# Minibinder variants against BolA

The binder covered a mostly helical surface of the BolA protein from Pseudomonadota, with adjoining loops and a strand at its edge. The changes in binding described here, like the structures, were computational predictions and were not observed experimentally.

Target sequence: MTVIDEIRDRLAVLNPLSIEIEDDSALHAGHAGAKGGGGHYRMTMVSDAFIGKNTVARHRLIYGALGELMRTRIHALAIRALTAEEANTQPTRKEL

Starting minibinder, 63 residues: MPKRKMSEPEFDRELLRAMERAKRRGPPTRARAERIYRLFRPYAPPGKMFSPMFVYSLMKALQ

A model of the two together, with the target as the first chain:
Amino acid sequence: MTVIDEIRDRLAVLNPLSIEIEDDSALHAGHAGAKGGGGHYRMTMVSDAFIGKNTVARHRLIYGALGELMRTRIHALAIRALTAEEANTQPTRKEL
Amino acid sequence: MPKRKMSEPEFDRELLRAMERAKRRGPPTRARAERIYRLFRPYAPPGKMFSPMFVYSLMKALQ
Repeated sequence: MTVIDEIRDRLAVLNPLSIEIEDDSALHAGHAGAKGGGGHYRMTMVSDAFIGKNTVARHRLIYGALGELMRTRIHALAIRALTAEEANTQPTRKEL
Repeated sequence: MPKRKMSEPEFDRELLRAMERAKRRGPPTRARAERIYRLFRPYAPPGKMFSPMFVYSLMKALQ
């Protein structure tokens, strides 16, 4: 029934290996209250659907699957879209 | 002013190039995302969501 549940349902078409979603609205408490159902979310999604795709194409797949949710229920969504290999090897090379 | 339509793969490739150039100039900001959004909006594939939020999210993901 939550927005997070709806996000997971929509993204199922991309066959995710995992989806981690956080509701960041509380970190923006001065502005973000649940007004009109919009909130700030942060998501890390792992899927083989991202193999061979650049960041723009990955974001496009996610935005396409979410469809009207991006207009009606989601006010801001920060996305990390990873392949299984990228998620498994720690996504940042900056630590080296 | 180019009037040519871009295919979706071309649009994605050119957008990524623009974001990579912006990354070399500094961190993502809303102003930089808005500038890129305005440059690319006329070429955005029909029926696909394209917004300043989409651009900003992408720029942050490329960090």

At the start, Glu8 and Asp12 in the binder's first helix formed salt bridges with target Arg60, and binder Leu16 rested on target Asn54 and Val56. The binder's third helix laid Phe54, Ser57, Leu58 and Leu62 along the target from Thr55 to Tyr63. Binder Met49 reached from a loop to target Tyr63 and Met70.

## 1. A61G

A61G left predicted affinity about the same as in the starting design. Binder Ala61, in the third helix, had only grazed target Thr55, His59 and Ile79, so its methyl group probably contributed little. The glycine variant could not be placed reliably on the target, leaving that explanation uncertain.

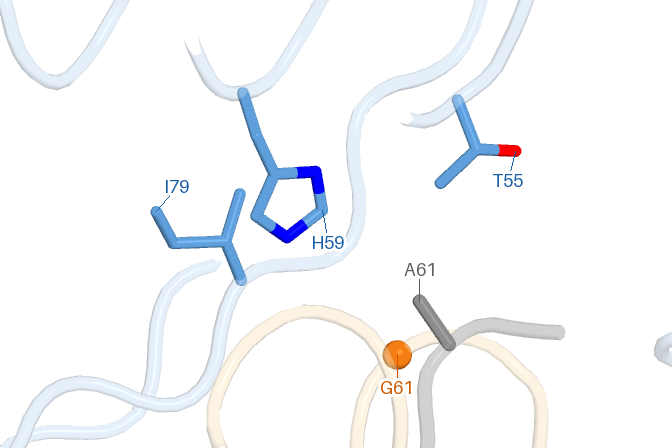
A61G beside target Thr55, His59 and Ile79, with the old side chain gray, the new one orange and target residues blue. Only one of the repeated predictions is pictured each time, with dashes for its possible hydrogen bonds; the description keeps to bonds found in a majority of the models.

## 2. L58E

With L58E, predicted affinity fell. Binder Leu58, in the third helix, had sat against target Thr55, Val56 and His59. No dependable binding arrangement emerged for glutamate, but burying a charge in place of a hydrophobic side chain was plausibly costly.

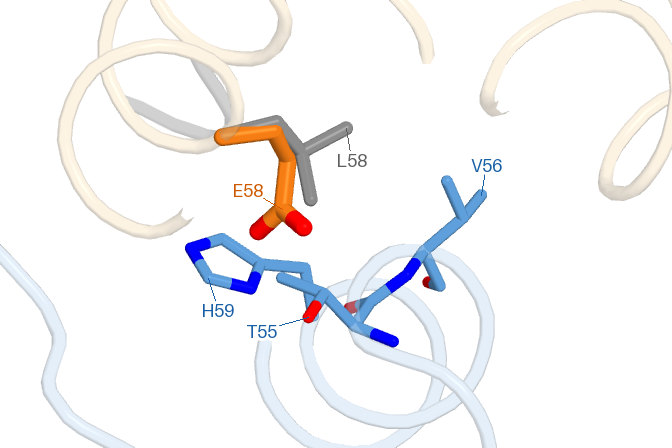
L58E, overlaid on the earlier design's pose, with target Thr55, Val56 and His59.

## 3. L58V

The L58V design was predicted to bind far more tightly and became the current lead. Valine touched the same target residues as leucine, Thr55, Val56 and His59, while binder Ser57 gained a hydrogen bond to target Tyr63. A side chain that branches next to the backbone, at its beta carbon, may have let the helix settle better against the target.

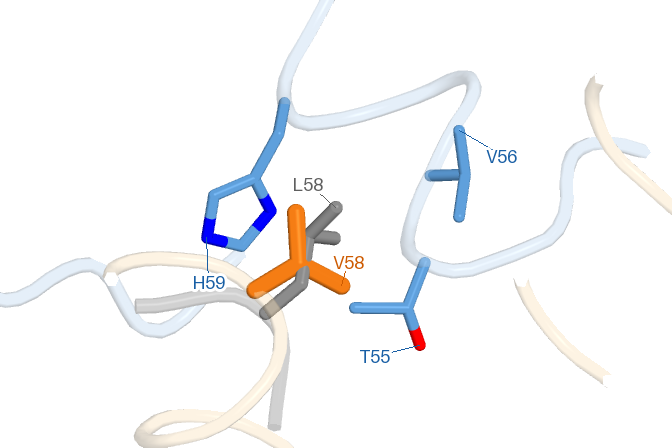
L58V with target Thr55, Val56 and His59.

## 4. M49P

Predicted affinity rose with M49P, and the change was carried forward. In the current lead, the binder's loop residue Met49 had contacted target Tyr63; proline lay against both Tyr63 and Arg60. Its ring offers a compact nonpolar surface and restricts the backbone, which may have steadied the loop.

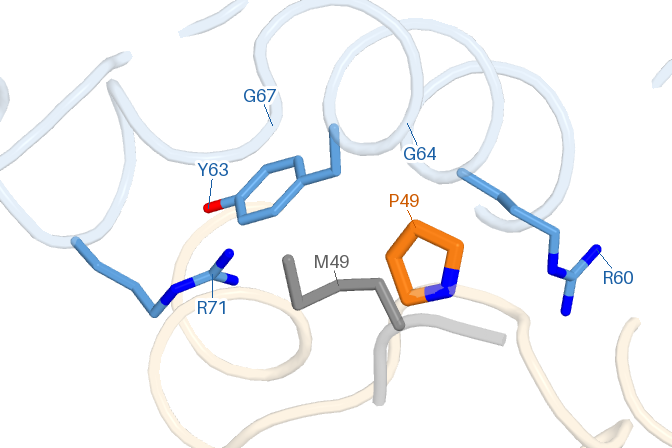
M49P with target Arg60, Tyr63, Gly64, Gly67 and Arg71.

## 5. D12Q

D12Q lowered predicted affinity. Glutamine kept the contacts of binder Asp12 with target Val56 and Ala57 but, being uncharged, lost the salt bridge to target Arg60. Binder Glu8 also stopped resting against that arginine. The negative charge therefore seemed to help anchor the first helix.

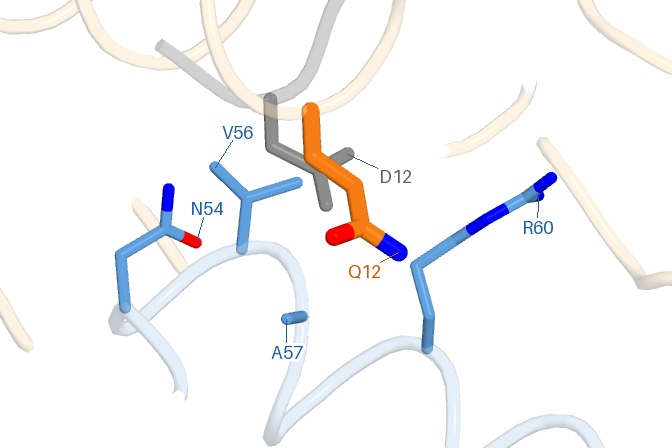
D12Q with target Asn54, Val56, Ala57 and Arg60.

## 6. L62S

The L62S design was expected to be a weaker binder than the current lead. Leu62, near the end of the binder's third helix, had covered target Thr55, which serine scarcely reached. The small polar side chain probably gave up useful nonpolar contact.

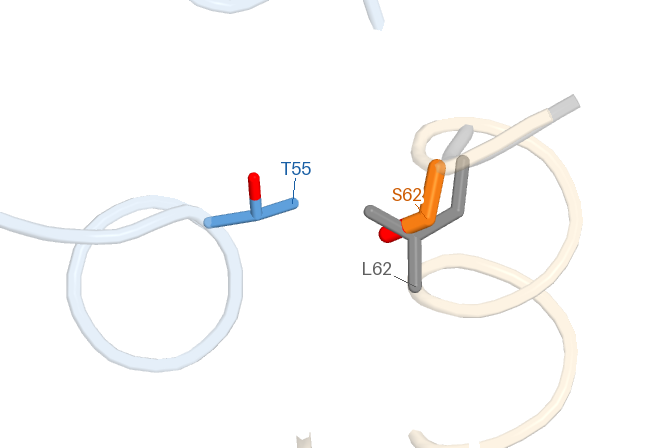
L62S with target Thr55.

## 7. M19L and K48Y

Together, M19L and K48Y increased predicted affinity, and this design became the current lead. Binder position 19, in the first helix, only brushed target Val56 before and after. In the binder's loop, Tyr48 lay against target Arg60 as lysine had. An aromatic ring can stack on arginine without lysine's charge repulsion, but neither change was tested alone, so the gain could not be assigned to either.

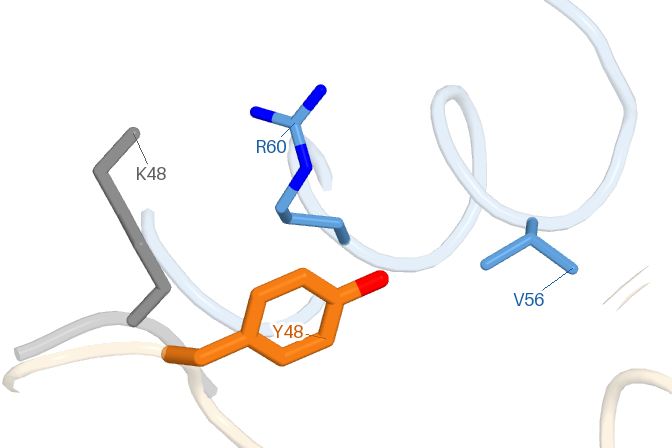
K48Y with target Val56 and Arg60.

## 8. P9E and M53R

Predicted affinity held about steady with P9E and M53R, and neither was kept. Binder position 9, in the first helix, made no lasting target contact in either form. In the third helix, binder Met53 had touched target Tyr63, Met70 and Ala76. Arginine retained the Met70 contact and a backbone hydrogen bond to Tyr63, and added hydrogen bonds to the target backbone at Met70, Ile74 and His75. These polar gains may only have offset lost nonpolar contact.

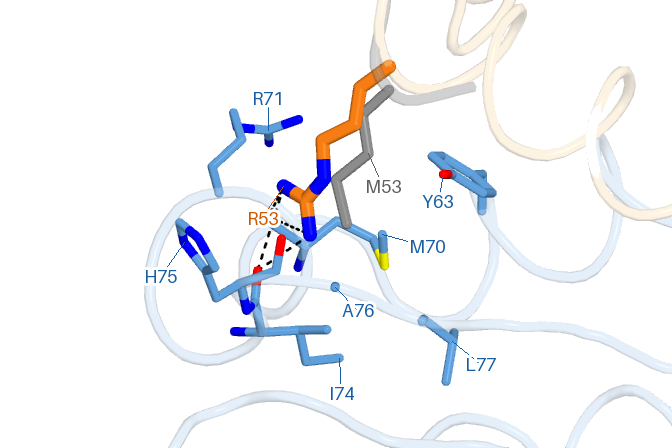
M53R with target residues including Tyr63, Met70, Ile74, His75 and Ala76.

## 9. D12P

D12P made predicted affinity fall sharply. Binder Asp12 had paired with target Arg60 and touched Val56 and Ala57, whereas the variant had no trustworthy placement. Proline removes both the charge and a backbone hydrogen-bond donor, so it may have distorted the first helix as well as costing the salt bridge.

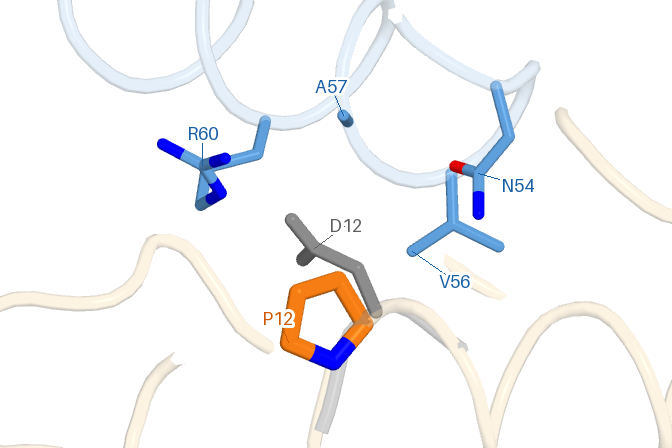
D12P, overlaid on the earlier design's pose, with target Asn54, Val56, Ala57 and Arg60.

## 10. S57A

The S57A design was predicted to bind about as tightly as the current lead, which stayed in place. Alanine remained against target Tyr63 but lost serine's hydrogen bonds to it and to His59, and binder Val58 lost contact with target Thr55. Those bonds apparently added little, perhaps because water can satisfy the same groups.

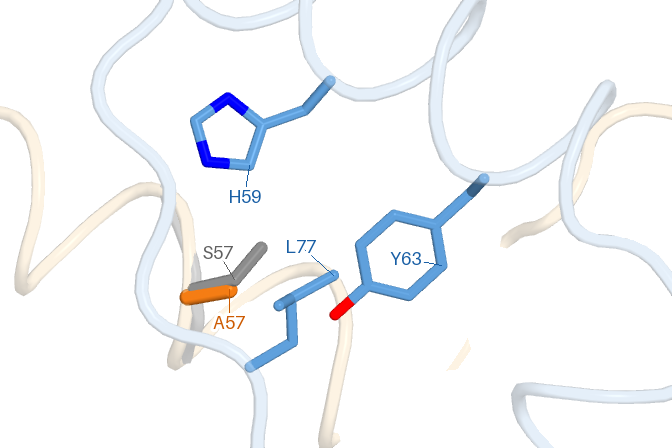
S57A with target His59, Tyr63 and Leu77.

## 11. V58I

V58I made little difference to predicted affinity and was not retained. Isoleucine preserved contact with target Val56 and His59, though not Thr55. It is as large as leucine but beta-branched like valine, suggesting that shape mattered more than size here.

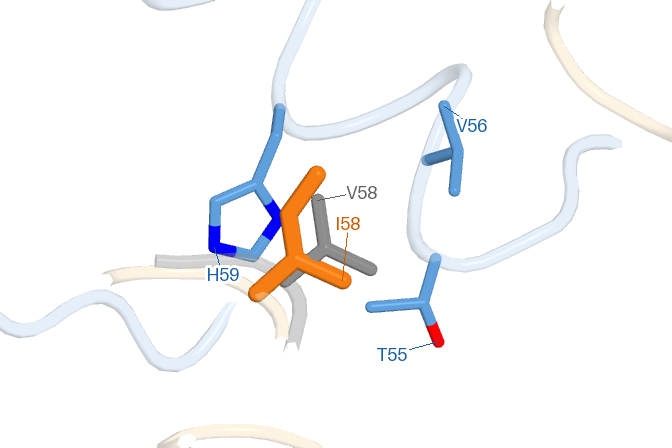
V58I with target Thr55, Val56 and His59.

## 12. E8D and L15R

Predicted affinity decreased when E8D and L15R were combined. In the binder's first helix, Asp8 kept the salt bridge to target Arg60 and Arg15 still met target Val56, but binder Val58 came away from target Thr55. Either the shorter acid or the new charge beside a hydrophobic valine could have been responsible.

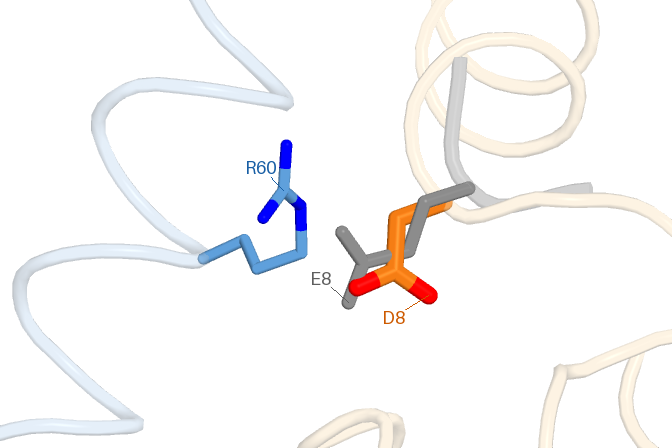
E8D with target Arg60.

## 13. E20R and P52K

With E20R and P52K, predicted affinity was essentially unchanged, and the current lead stood. Neither binder position, 20 in the first helix or 52 in the third, engaged the target consistently before or after, which probably explained their tolerance of such different side chains.

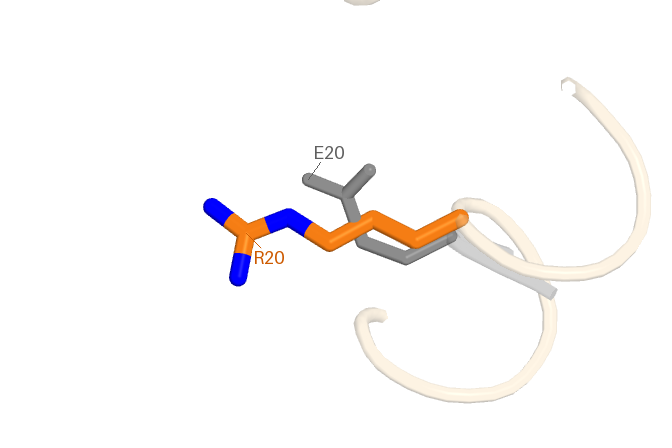
E20R, with no target residue near enough to be drawn.

## 14. M53R and F54H

The design carrying M53R and F54H was predicted to bind more weakly. Binder Arg53 again bonded to the target backbone. Binder Phe54 had nestled among target Val56, His59, Arg60 and Tyr63; histidine gave up nonpolar contact with Val56 and hydrogen-bonded to the backbone of Val56 and Arg60. Binder Glu8, Pro49 and Ser57 also lost interactions. Since M53R had been tolerated in design 8, the smaller, more polar ring was the likelier cause.

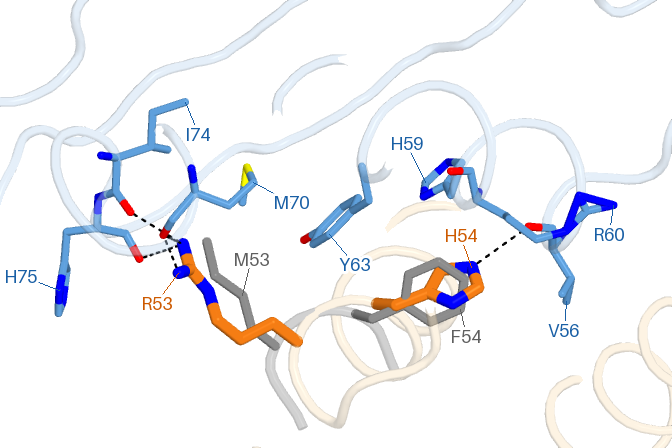
M53R and F54H with target Val56, His59, Arg60, Tyr63, Met70, Ile74 and His75.

## 15. L16V and S57W

L16V with S57W gave a predicted affinity similar to the current lead's and was not carried forward. Binder Val16 kept leucine's contacts with target Asn54 and Val56. Binder Trp57 exchanged serine's hydrogen bonds for contact with the target strand at Ala76, Leu77 and Ala78, while binder Met53 lost its hold on target Tyr63 and Met70. The bulky ring may have gained about as much as it displaced.

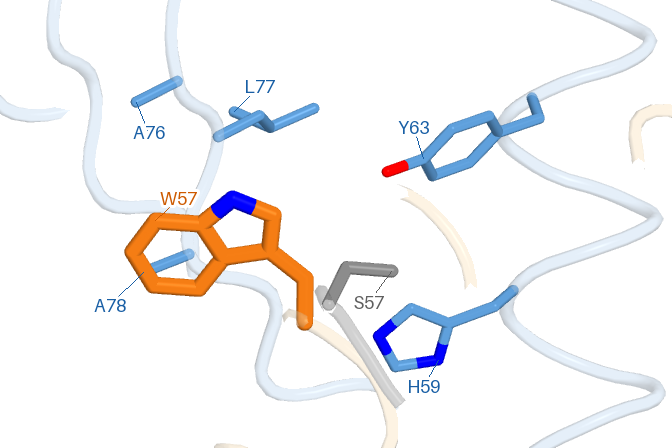
S57W with target His59, Tyr63, Ala76, Leu77 and Ala78.

## 16. L16D and V58I

Predicted affinity hardly moved with L16D and V58I, so the current lead remained. Binder Asp16 still met target Asn54 and Val56, and binder Ile58 behaved as in design 11. Binder Ser57 lost some interactions, possibly balanced by a new hydrogen bond from the backbone of binder Asp12 to target Asn54.

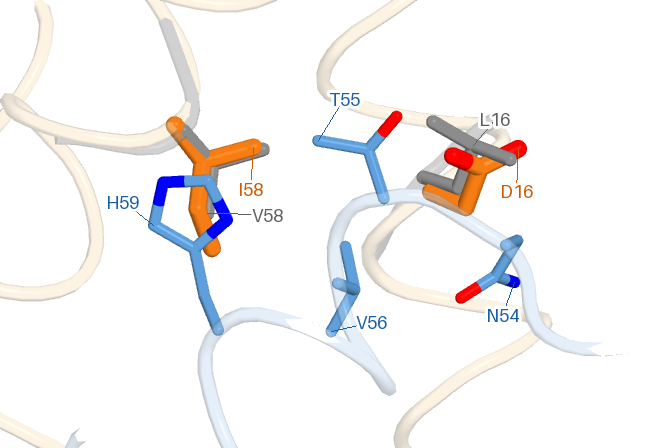
V58I and L16D with target Asn54, Thr55, Val56 and His59.

## 17. M53R

M53R alone left predicted affinity about level and was not adopted. Arginine again traded methionine's nonpolar contacts with target Tyr63 and Ala76 for hydrogen bonds to the target backbone at Met70, Ile74 and His75. This apparently even exchange strengthened the case that F54H caused the decrease in design 14.

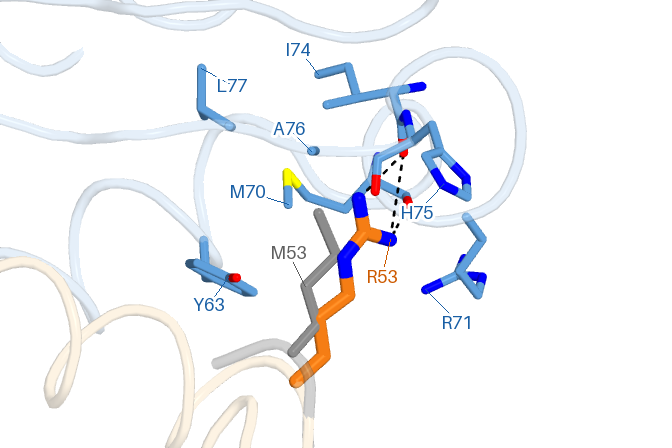
M53R with target Tyr63, Met70, Arg71, Ile74, His75, Ala76 and Leu77.

## 18. L16T

The L16T design was expected to bind about as well as the current lead and did not replace it. Threonine hydrogen-bonded to target Asn54, where leucine had leaned on Asn54 and Val56. Having both a polar and a nonpolar neighbor may explain why this binder position accepted such varied side chains.

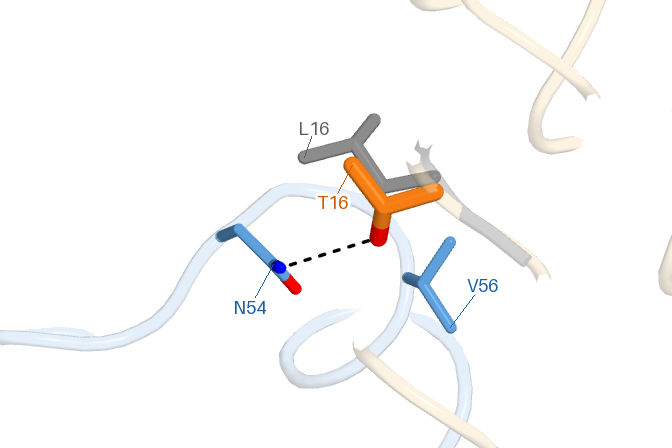
L16T with target Asn54 and Val56.

## The final design and what the target favored

Design 7 was the best overall, carrying M19L, K48Y, M49P and L58V. Its predicted affinity was far higher than the starting design's, and its interface was modelled with confidence.

Final sequence: MPKRKMSEPEFDRELLRALERAKRRGPPTRARAERIYRLFRPYAPPGYPFSPMFVYSVMKALQ

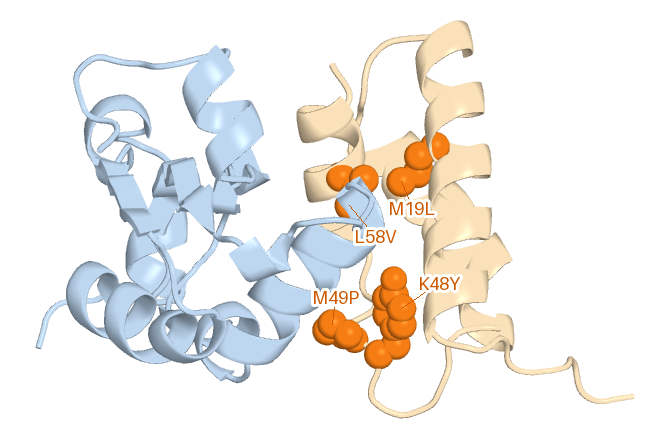
The final complex, with the target pale blue, the binder pale orange and side chains that differ from the start as orange spheres.

The predictions favored a binder that surrounded target Arg60, with the acids Glu8 and Asp12 from its first helix and the rings of Tyr48 and Pro49 from its loop, although Tyr48 was introduced only alongside Leu19. Along the target helix from Thr55 to Tyr63, they favored hydrophobic binder side chains: phenylalanine at 54, beta-branched valine or isoleucine at 58, and leucine at 62. Binder positions 16, 53 and 57 were more permissive, and extra hydrogen bonds did not in themselves raise predicted affinity.

By the same predictions, the binder changes to avoid were removing the acid at 12, especially for proline, pairing E8D with L15R, and putting polar side chains at 58, 62 and probably 54.